The target was the ribonuclease toxin immunity protein CdiI from Roseateles chitosanitabidus.

Target sequence: MQIFPNVDSRVDEDWIVKEFFNYISEEDFVGCLSSIVNRDGCVLDEEYCLFPDLSPDGDFVGVKVGTFGNERIYSEAEFLVFLRAACGRYSEKHPEATVVISGLLSSMPWDASPGGLRSSCEF

Starting nanobody, numbered sequentially along the chain: QVQLQESGGGLVQPGGSLTLSCAASGYTFKILLMGWFRQAPGKENEGVAAIVVTDGVATYADSVKGRFTISRDNAKDTVYLRMNSLKPEDTAIYYCASLARGHDSRLFKFYWGQGTQVTVSS

A model of the two together, with the target as the first chain:
Amino acid sequence: MQIFPNVDSRVDEDWIVKEFFNYISEEDFVGCLSSIVNRDGCVLDEEYCLFPDLSPDGDFVGVKVGTFGNERIYSEAEFLVFLRAACGRYSEKHPEATVVISGLLSSMPWDASPGGLRSSCEF
Amino acid sequence: QVQLQESGGGLVQPGGSLTLSCAASGYTFKILLMGWFRQAPGKENEGVAAIVVTDGVATYADSVKGRFTISRDNAKDTVYLRMNSLKPEDTAIYYCASLARGHDSRLFKFYWGQGTQVTVSS
């Protein structure tokens, strides 16, 4: 069962980000999550998650998510809601990964706090 | 490829202590996280502890919190697991893991050591 079940692109305004996480959960969740947390973005087949700080295109604010020819830009706060939900649901199905996923989420330099974004200064 | 070599396993009495070490080596790959997993005979694999390389954030399974401490020596790409107050249920093969970019991939993936036996028995 997918981590976001019953996604209907005709009525779910968040279908793109849900389909993105459904895809990576079947292919390589921890690998893609690691690249997202590190703000490298993730490109896997026809699915992607891109950040402006390292994108050549750099002309958007937030997180650009694409799935098979469809694309939407989310605010970082919106994206984090889905990221945390995806991590929680994936951890339920893969309890052995909980320690790693918890570590990655806790160390995110851009973890949304009320009122703002944070940049990474640690590299 | 990233290669991991564990050491420090052995036999210890209940209440005792043991420190495992794991050295990472290989080409210039980015290591994001290192950690420890364990598997007892007939049981599922369990994540024990992880440490994120960039900021040193450590996370632990509930079963080991307060007893185990993970740490890293950045200069040597070595991670340690200090295990105190050991119990018979801690008996397992302990595997070091590294979440890193592999030679054949642009995505992070796990690299695993061969495992080291820890036995807690009176």

All structures and binding effects described here were computed, and none was measured.

## Mutant 1: A50K

A50K, in CDR2, was predicted to bind far worse than the starting design, which served as the first reference. The alanine had rested against V99 and V100 on a target helix, and with lysine no reliable complex could be modelled. A long, charged side chain probably had neither room nor a polar partner against these valines.

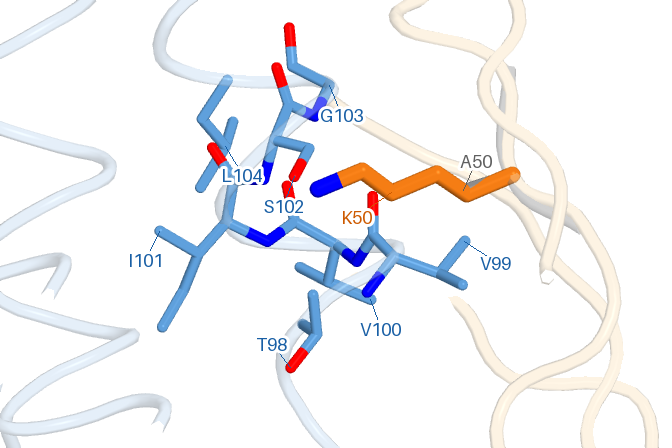
A50K laid onto the earlier pose near target V99, V100 and G103, with the old side chain gray, the new one orange and target residues blue. Only one of the repeated predictions is pictured each time, with dashes for its possible hydrogen bonds; only those that persist from model to model count as bonds in the text.

## Mutant 2: F108Q

The predicted effect of F108Q, in CDR3, was strongly negative. The phenylalanine had lain against S34 and S35 on another target helix, whereas the mutant had no dependable pose. Although glutamine can hydrogen bond with serines, it apparently could not stand in for the broad, rigid face of a ring.

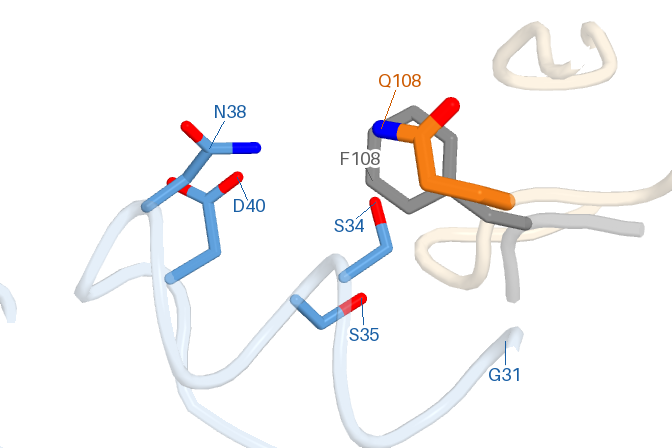
F108Q beside target G31, S34, S35, N38 and D40.

## Mutant 3: L33Y

The CDR1 replacement L33Y was expected to hurt badly. Leucine had made hydrophobic contact with target V100 and L104, and with tyrosine the binding position became uncertain. The larger, stiffer side chain may have crowded this patch or pushed its hydroxyl into nonpolar surroundings.

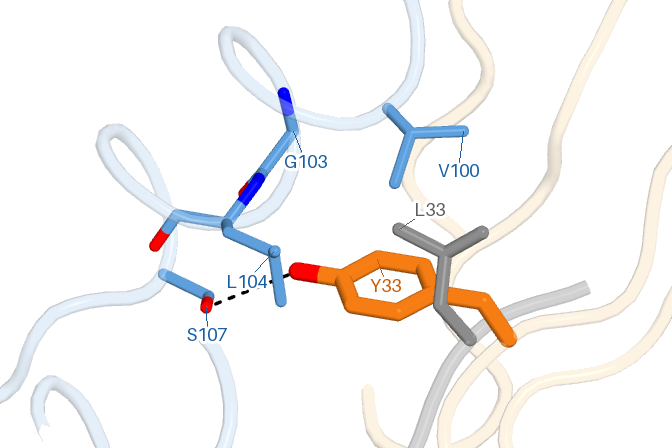
L33Y near target V100, G103, L104 and S107.

## Mutant 4: T54R/F108Y

T54R/F108Y, spanning CDR2 and CDR3, was predicted to bind better and became the reference. T54 had made no consistent contact, but the arginine hydrogen bonded to target N38 and to both the side chain and backbone of target S107, while leaning on target P109. Y108 kept the ring's contact with target S34 and S35, and the backbone of binder R106 gained a hydrogen bond to S35.

Arginine's reach and hydrogen-bond donors seemed well suited to the polar groups around the end of the target helix. Because the replacements arrived together, the gain could not be assigned to either.

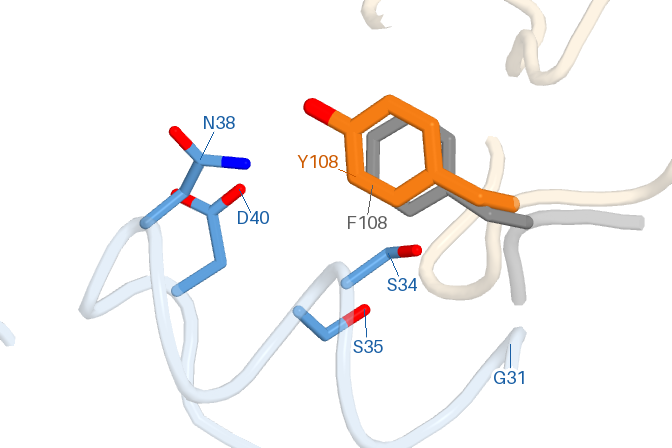
F108Y beside target G31, S34, S35, N38 and D40.

## Mutant 5: V52D/L99F

With V52D in CDR2 and L99F in CDR3, the nanobody was expected to be a much weaker binder, and it had no credible pose. V52 had sat against target G103 and S107, and binder L99 against target V30 and L104. Aspartate may have buried an unpaired charge, and phenylalanine may have overfilled a space that suited leucine. Either could have been responsible.

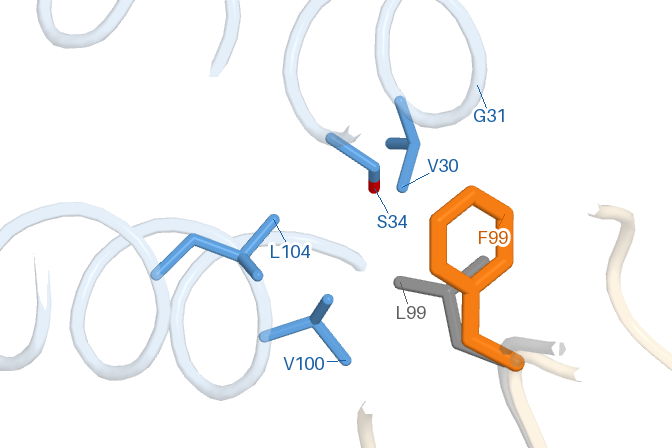
L99F laid onto the earlier pose near target V30, S34, V100 and L104.

## Mutant 6: R54S/R106N

The predicted effect of R54S/R106N was negative. Serine at binder position 54 kept none of the arginine's contacts with target N38, S107 and P109. In CDR3, N106 retained the hydrogen bond to target S35, as a bond made through the backbone can outlast a change of side chain. The contacts pointed to position 54 as the likelier cause, though this mutant did not isolate it.

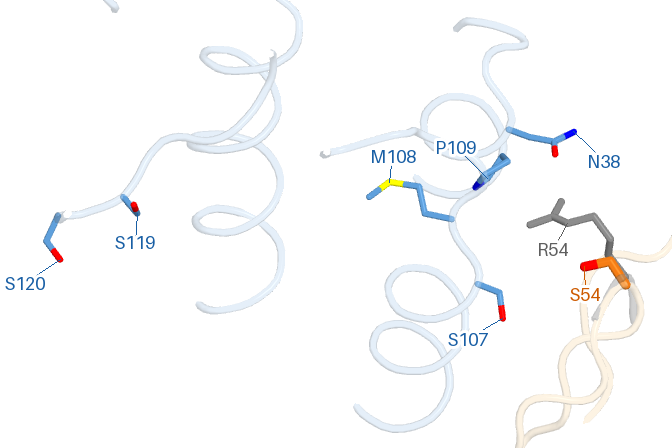
R54S near target N38, S107, M108 and P109.

## Mutant 7: L33G/R106L

L33G/R106L was predicted to bind far worse, and its place on the target could not be established. Glycine removed the side chain that had covered target V100 and L104, and may also have loosened CDR1. R106 had bonded to target S35 through its backbone, which leucine could in principle still do. Lost hydrophobic packing at position 33 was therefore a plausible explanation, but R106L could not be excluded.

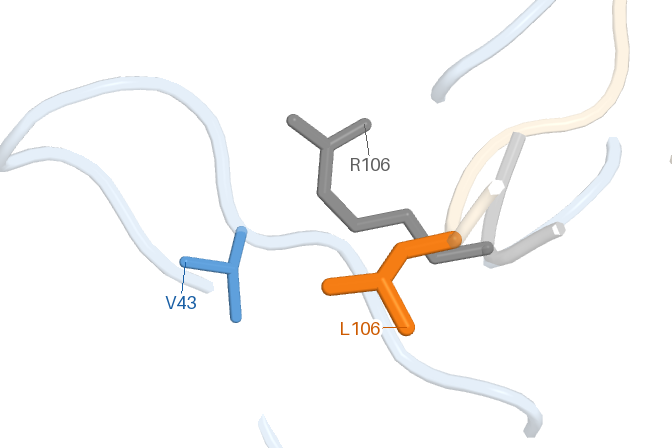
R106L near target V43.

## Mutant 8: Y108Q

Y108Q was expected to hurt substantially. Glutamine formed a hydrogen bond to target S35 but gave up the ring's packing against S34 and S35. Binder L32 lost target L104, binder A50 lost target V99, and binder D55 went from hydrogen bonding with target S107 to simply resting against it. A new contact between binder L107 and target L44 did not compensate.

Glutamine had now fared poorly in place of both phenylalanine and tyrosine, suggesting that a ring here helped seat the wider interface.

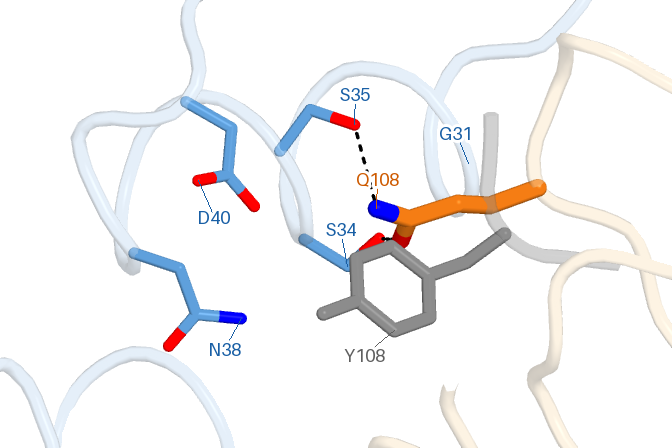
Y108Q beside target G31, S34, S35, N38 and D40.

## Mutant 9: L33T/Y108A

For L33T/Y108A, the predicted effect was strongly negative. T33 only grazed target L104 and no longer reached V100, while A108 made just glancing contact with target D28, G31 and S35. Binder L107 settled against target D28, G31 and C32, but binder L32 lost target S34 and L104, and binder T59 lost its hydrogen bond to the backbone of target V99. Both smaller side chains probably left gaps, though their separate costs were unknown.

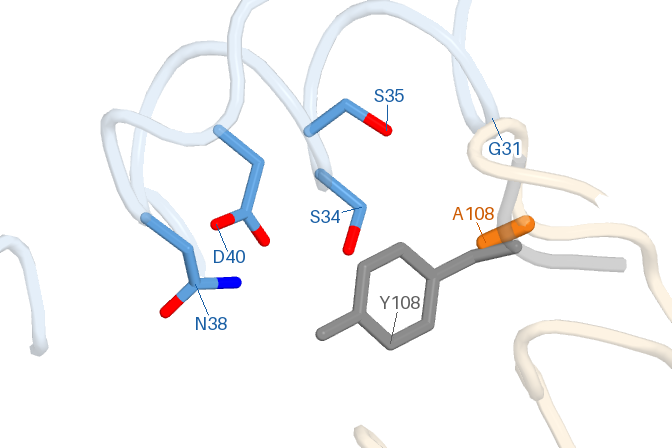
Y108A beside target G31, S34, S35, N38 and D40.

## Mutant 10: R54Y

The R54Y mutant was expected to be a far weaker binder than the reference. No trustworthy pose remained once the arginine that had linked target N38, S107 and P109 was gone. Tyrosine is large and can stack on proline, so size alone seemed insufficient. A rigid ring with one hydroxyl probably could not reproduce the bonds of a flexible, guanidinium-tipped chain.

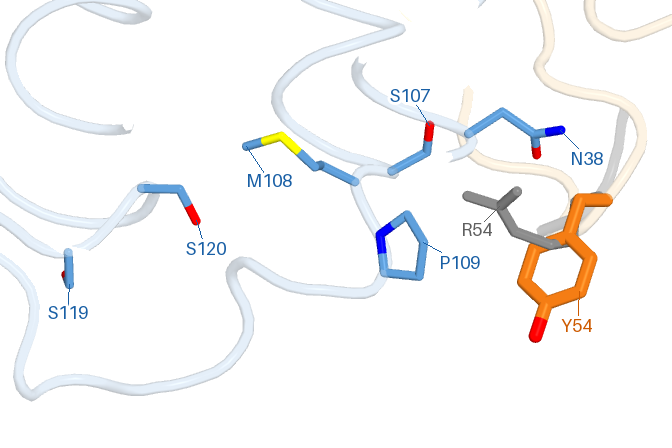
R54Y near target N38, S107, M108 and P109.

## Mutant 11: V52Q

V52Q was predicted to bind much worse, with no settled position on the target. Valine had fitted against target G103 and S107, where glycine's lack of a side chain lets a partner come close to the helix. Glutamine was probably too long and polar for that spot, even without a charge.

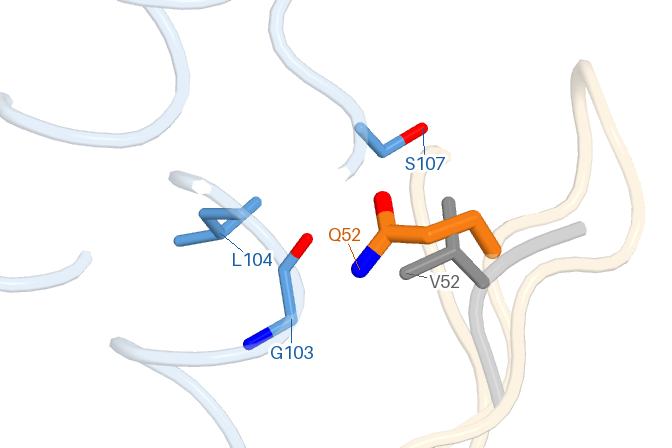
V52Q facing target G103, L104 and S107.

## Mutant 12: V57Y/L99Y

Together, V57Y in CDR2 and L99Y in CDR3 were expected to hurt greatly, and the modelled complex was unreliable. V57 had only brushed target S106, while binder L99 had been in firm contact with target V30 and L104. As in mutant 5, an aromatic residue at binder position 99 accompanied a large predicted loss. That suggested limited room, although a second replacement clouded the reading both times.

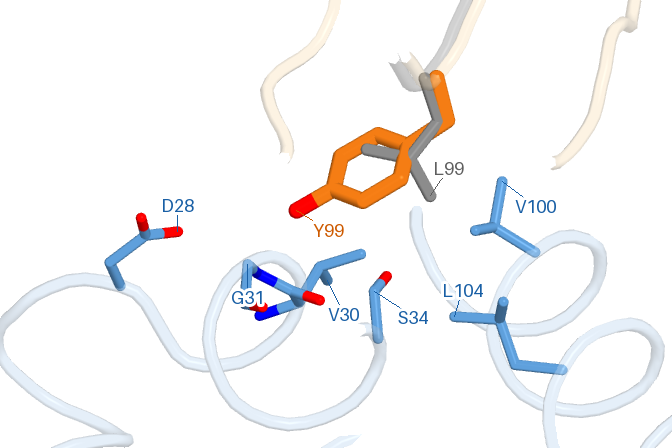
L99Y near target V30, G31, S34, V100 and L104.

## Mutant 13: F29S

The predicted effect of F29S, in CDR1, was positive, and it joined T54R/F108Y in the reference. Neither phenylalanine nor serine made lasting contact with the target, and the only other change was the loss of the hydrogen bond from binder R106's backbone to target S35. The contacts did not explain the gain. An indirect effect on the shape of CDR1 was possible.

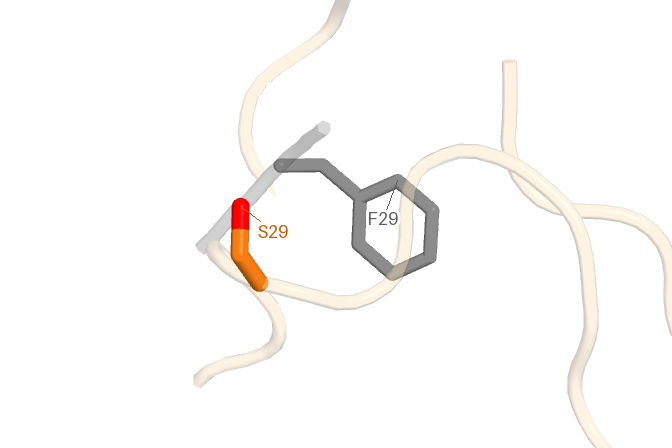
F29S, with no target residue close enough to be drawn.

## Mutant 14: V52A

V52A was expected to give a weaker binder. Alanine lost target G103 and only skimmed S107, and nearby binder R54 lost a hydrogen bond to that serine. New contacts, from binder L32, D55 and Y108 to target N38, S107 and D40 respectively, did not make up the difference. The predicted loss was milder than with glutamine, suggesting that an underfilled site was easier to tolerate than a longer, polar side chain.

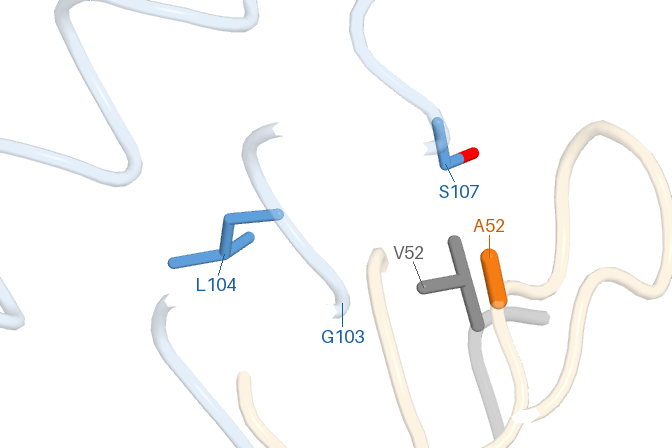
V52A facing target G103, L104 and S107.

## Mutant 15: V52E

V52E was predicted to bind far worse than the reference. Valine's close fit against target G103 and S107 gave way to a complex that could not be placed with any certainty. Glutamate combined glutamine's length with a charge that those target residues could not neutralize. Every variant tried here was consistent with a preference for a compact, nonpolar side chain of valine's size.

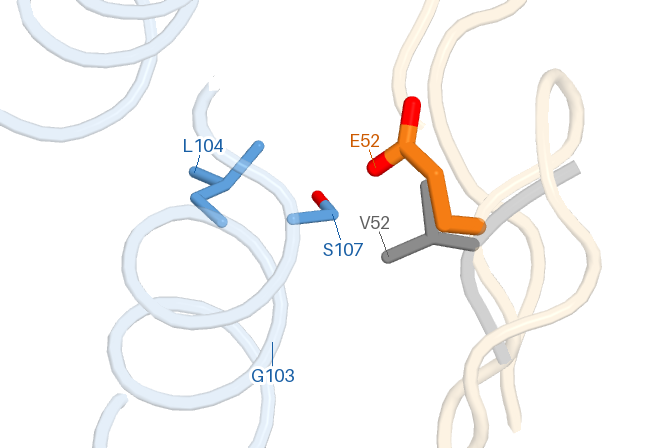
V52E facing target G103, L104 and S107.

## Mutant 16: R54S

On its own, R54S had a strongly negative predicted effect. Serine again made no stable target contact, leaving N38, S107 and P109 without the arginine. The nanobody also shifted, and its T59 came away from target G103.

This isolated the value of R54, which appeared to anchor the CDR2 side of the interface. The loss exceeded that in mutant 6, but that mutant also carried R106N and lacked F29S, so the reason for the difference was unclear.

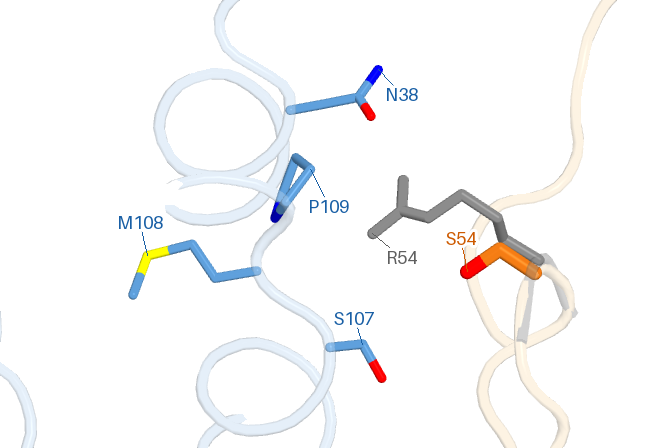
R54S near target N38, S107, M108 and P109.

## Mutant 17: Y108H

Y108H was expected to help, and it was carried forward. In the reference, tyrosine had lain against target S34 and S35 and hydrogen bonded to N38. Histidine packed against target G31, S34, S35 and N38, and hydrogen bonded to S34, D40 and the backbone of S35. Its own backbone bonded to S35 and to the backbone of G31. Binder L99 gained target S34 and binder R106 reached target G41 and C42, while binder L32 lost target S34 and L104.

The smaller ring probably sat closer to the helix, keeping a flat face while adding nitrogens suited to this polar surface.

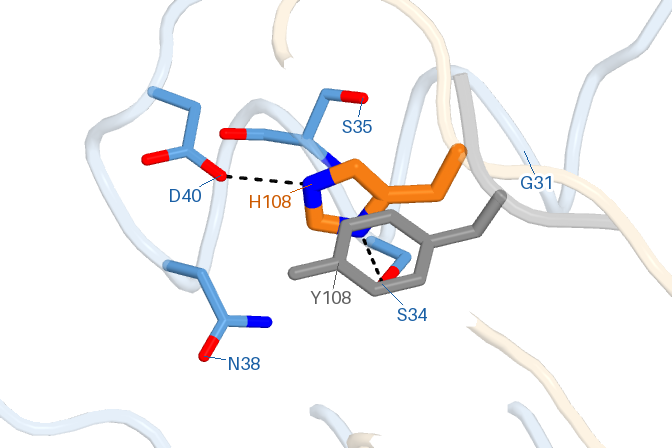
Y108H beside target G31, S34, S35, N38 and D40.

## The resulting design

The best design overall differed from the start by F29S/T54R/F108H. It was predicted to bind far better than the starting nanobody, and its interface was modelled with confidence.

Final sequence: QVQLQESGGGLVQPGGSLTLSCAASGYTSKILLMGWFRQAPGKENEGVAAIVVRDGVATYADSVKGRFTISRDNAKDTVYLRMNSLKPEDTAIYYCASLARGHDSRLHKFYWGQGTQVTVSS

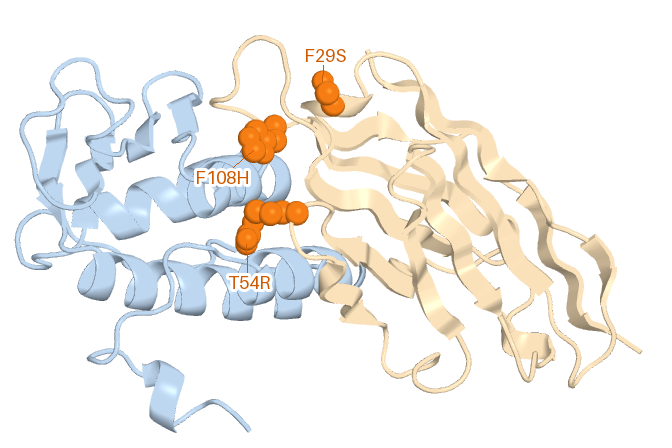
The whole final complex, with the target pale blue, the binder pale orange and the side chains that differ from the start as orange spheres.

## What the predictions favored

The predictions favored a closely fitted hydrophobic center. Binder L33, F37, A50, L99 and F110 together covered target V30, V99, V100 and L104, and binder V52 rested against target G103 and S107. Single replacements supported leucine over tyrosine at binder position 33, alanine over lysine at 50, and valine over alanine, glutamine or glutamate at 52. The case for leucine at 99 rested only on double mutants, and F37 and F110 were never varied.

Around that center, they favored side chains that both packed and hydrogen bonded. Binder position 54 did best with arginine reaching target S107 and P109. Position 108 did best with a ring against target S34 and S35, especially histidine, which also engaged G31, N38 and D40. The final model further included an untested salt bridge from binder R101 to target D40, and hydrogen bonds from binder G47, T59 and R106 to the backbone of target E96, V99 and V43 respectively. Serine was favored over phenylalanine at binder position 29, for no reason visible in the contacts.

The changes to avoid, by these predictions, were added bulk or charge in the hydrophobic center, shorter side chains that left it underfilled, serine or tyrosine in place of binder R54, and loss of the ring at binder position 108.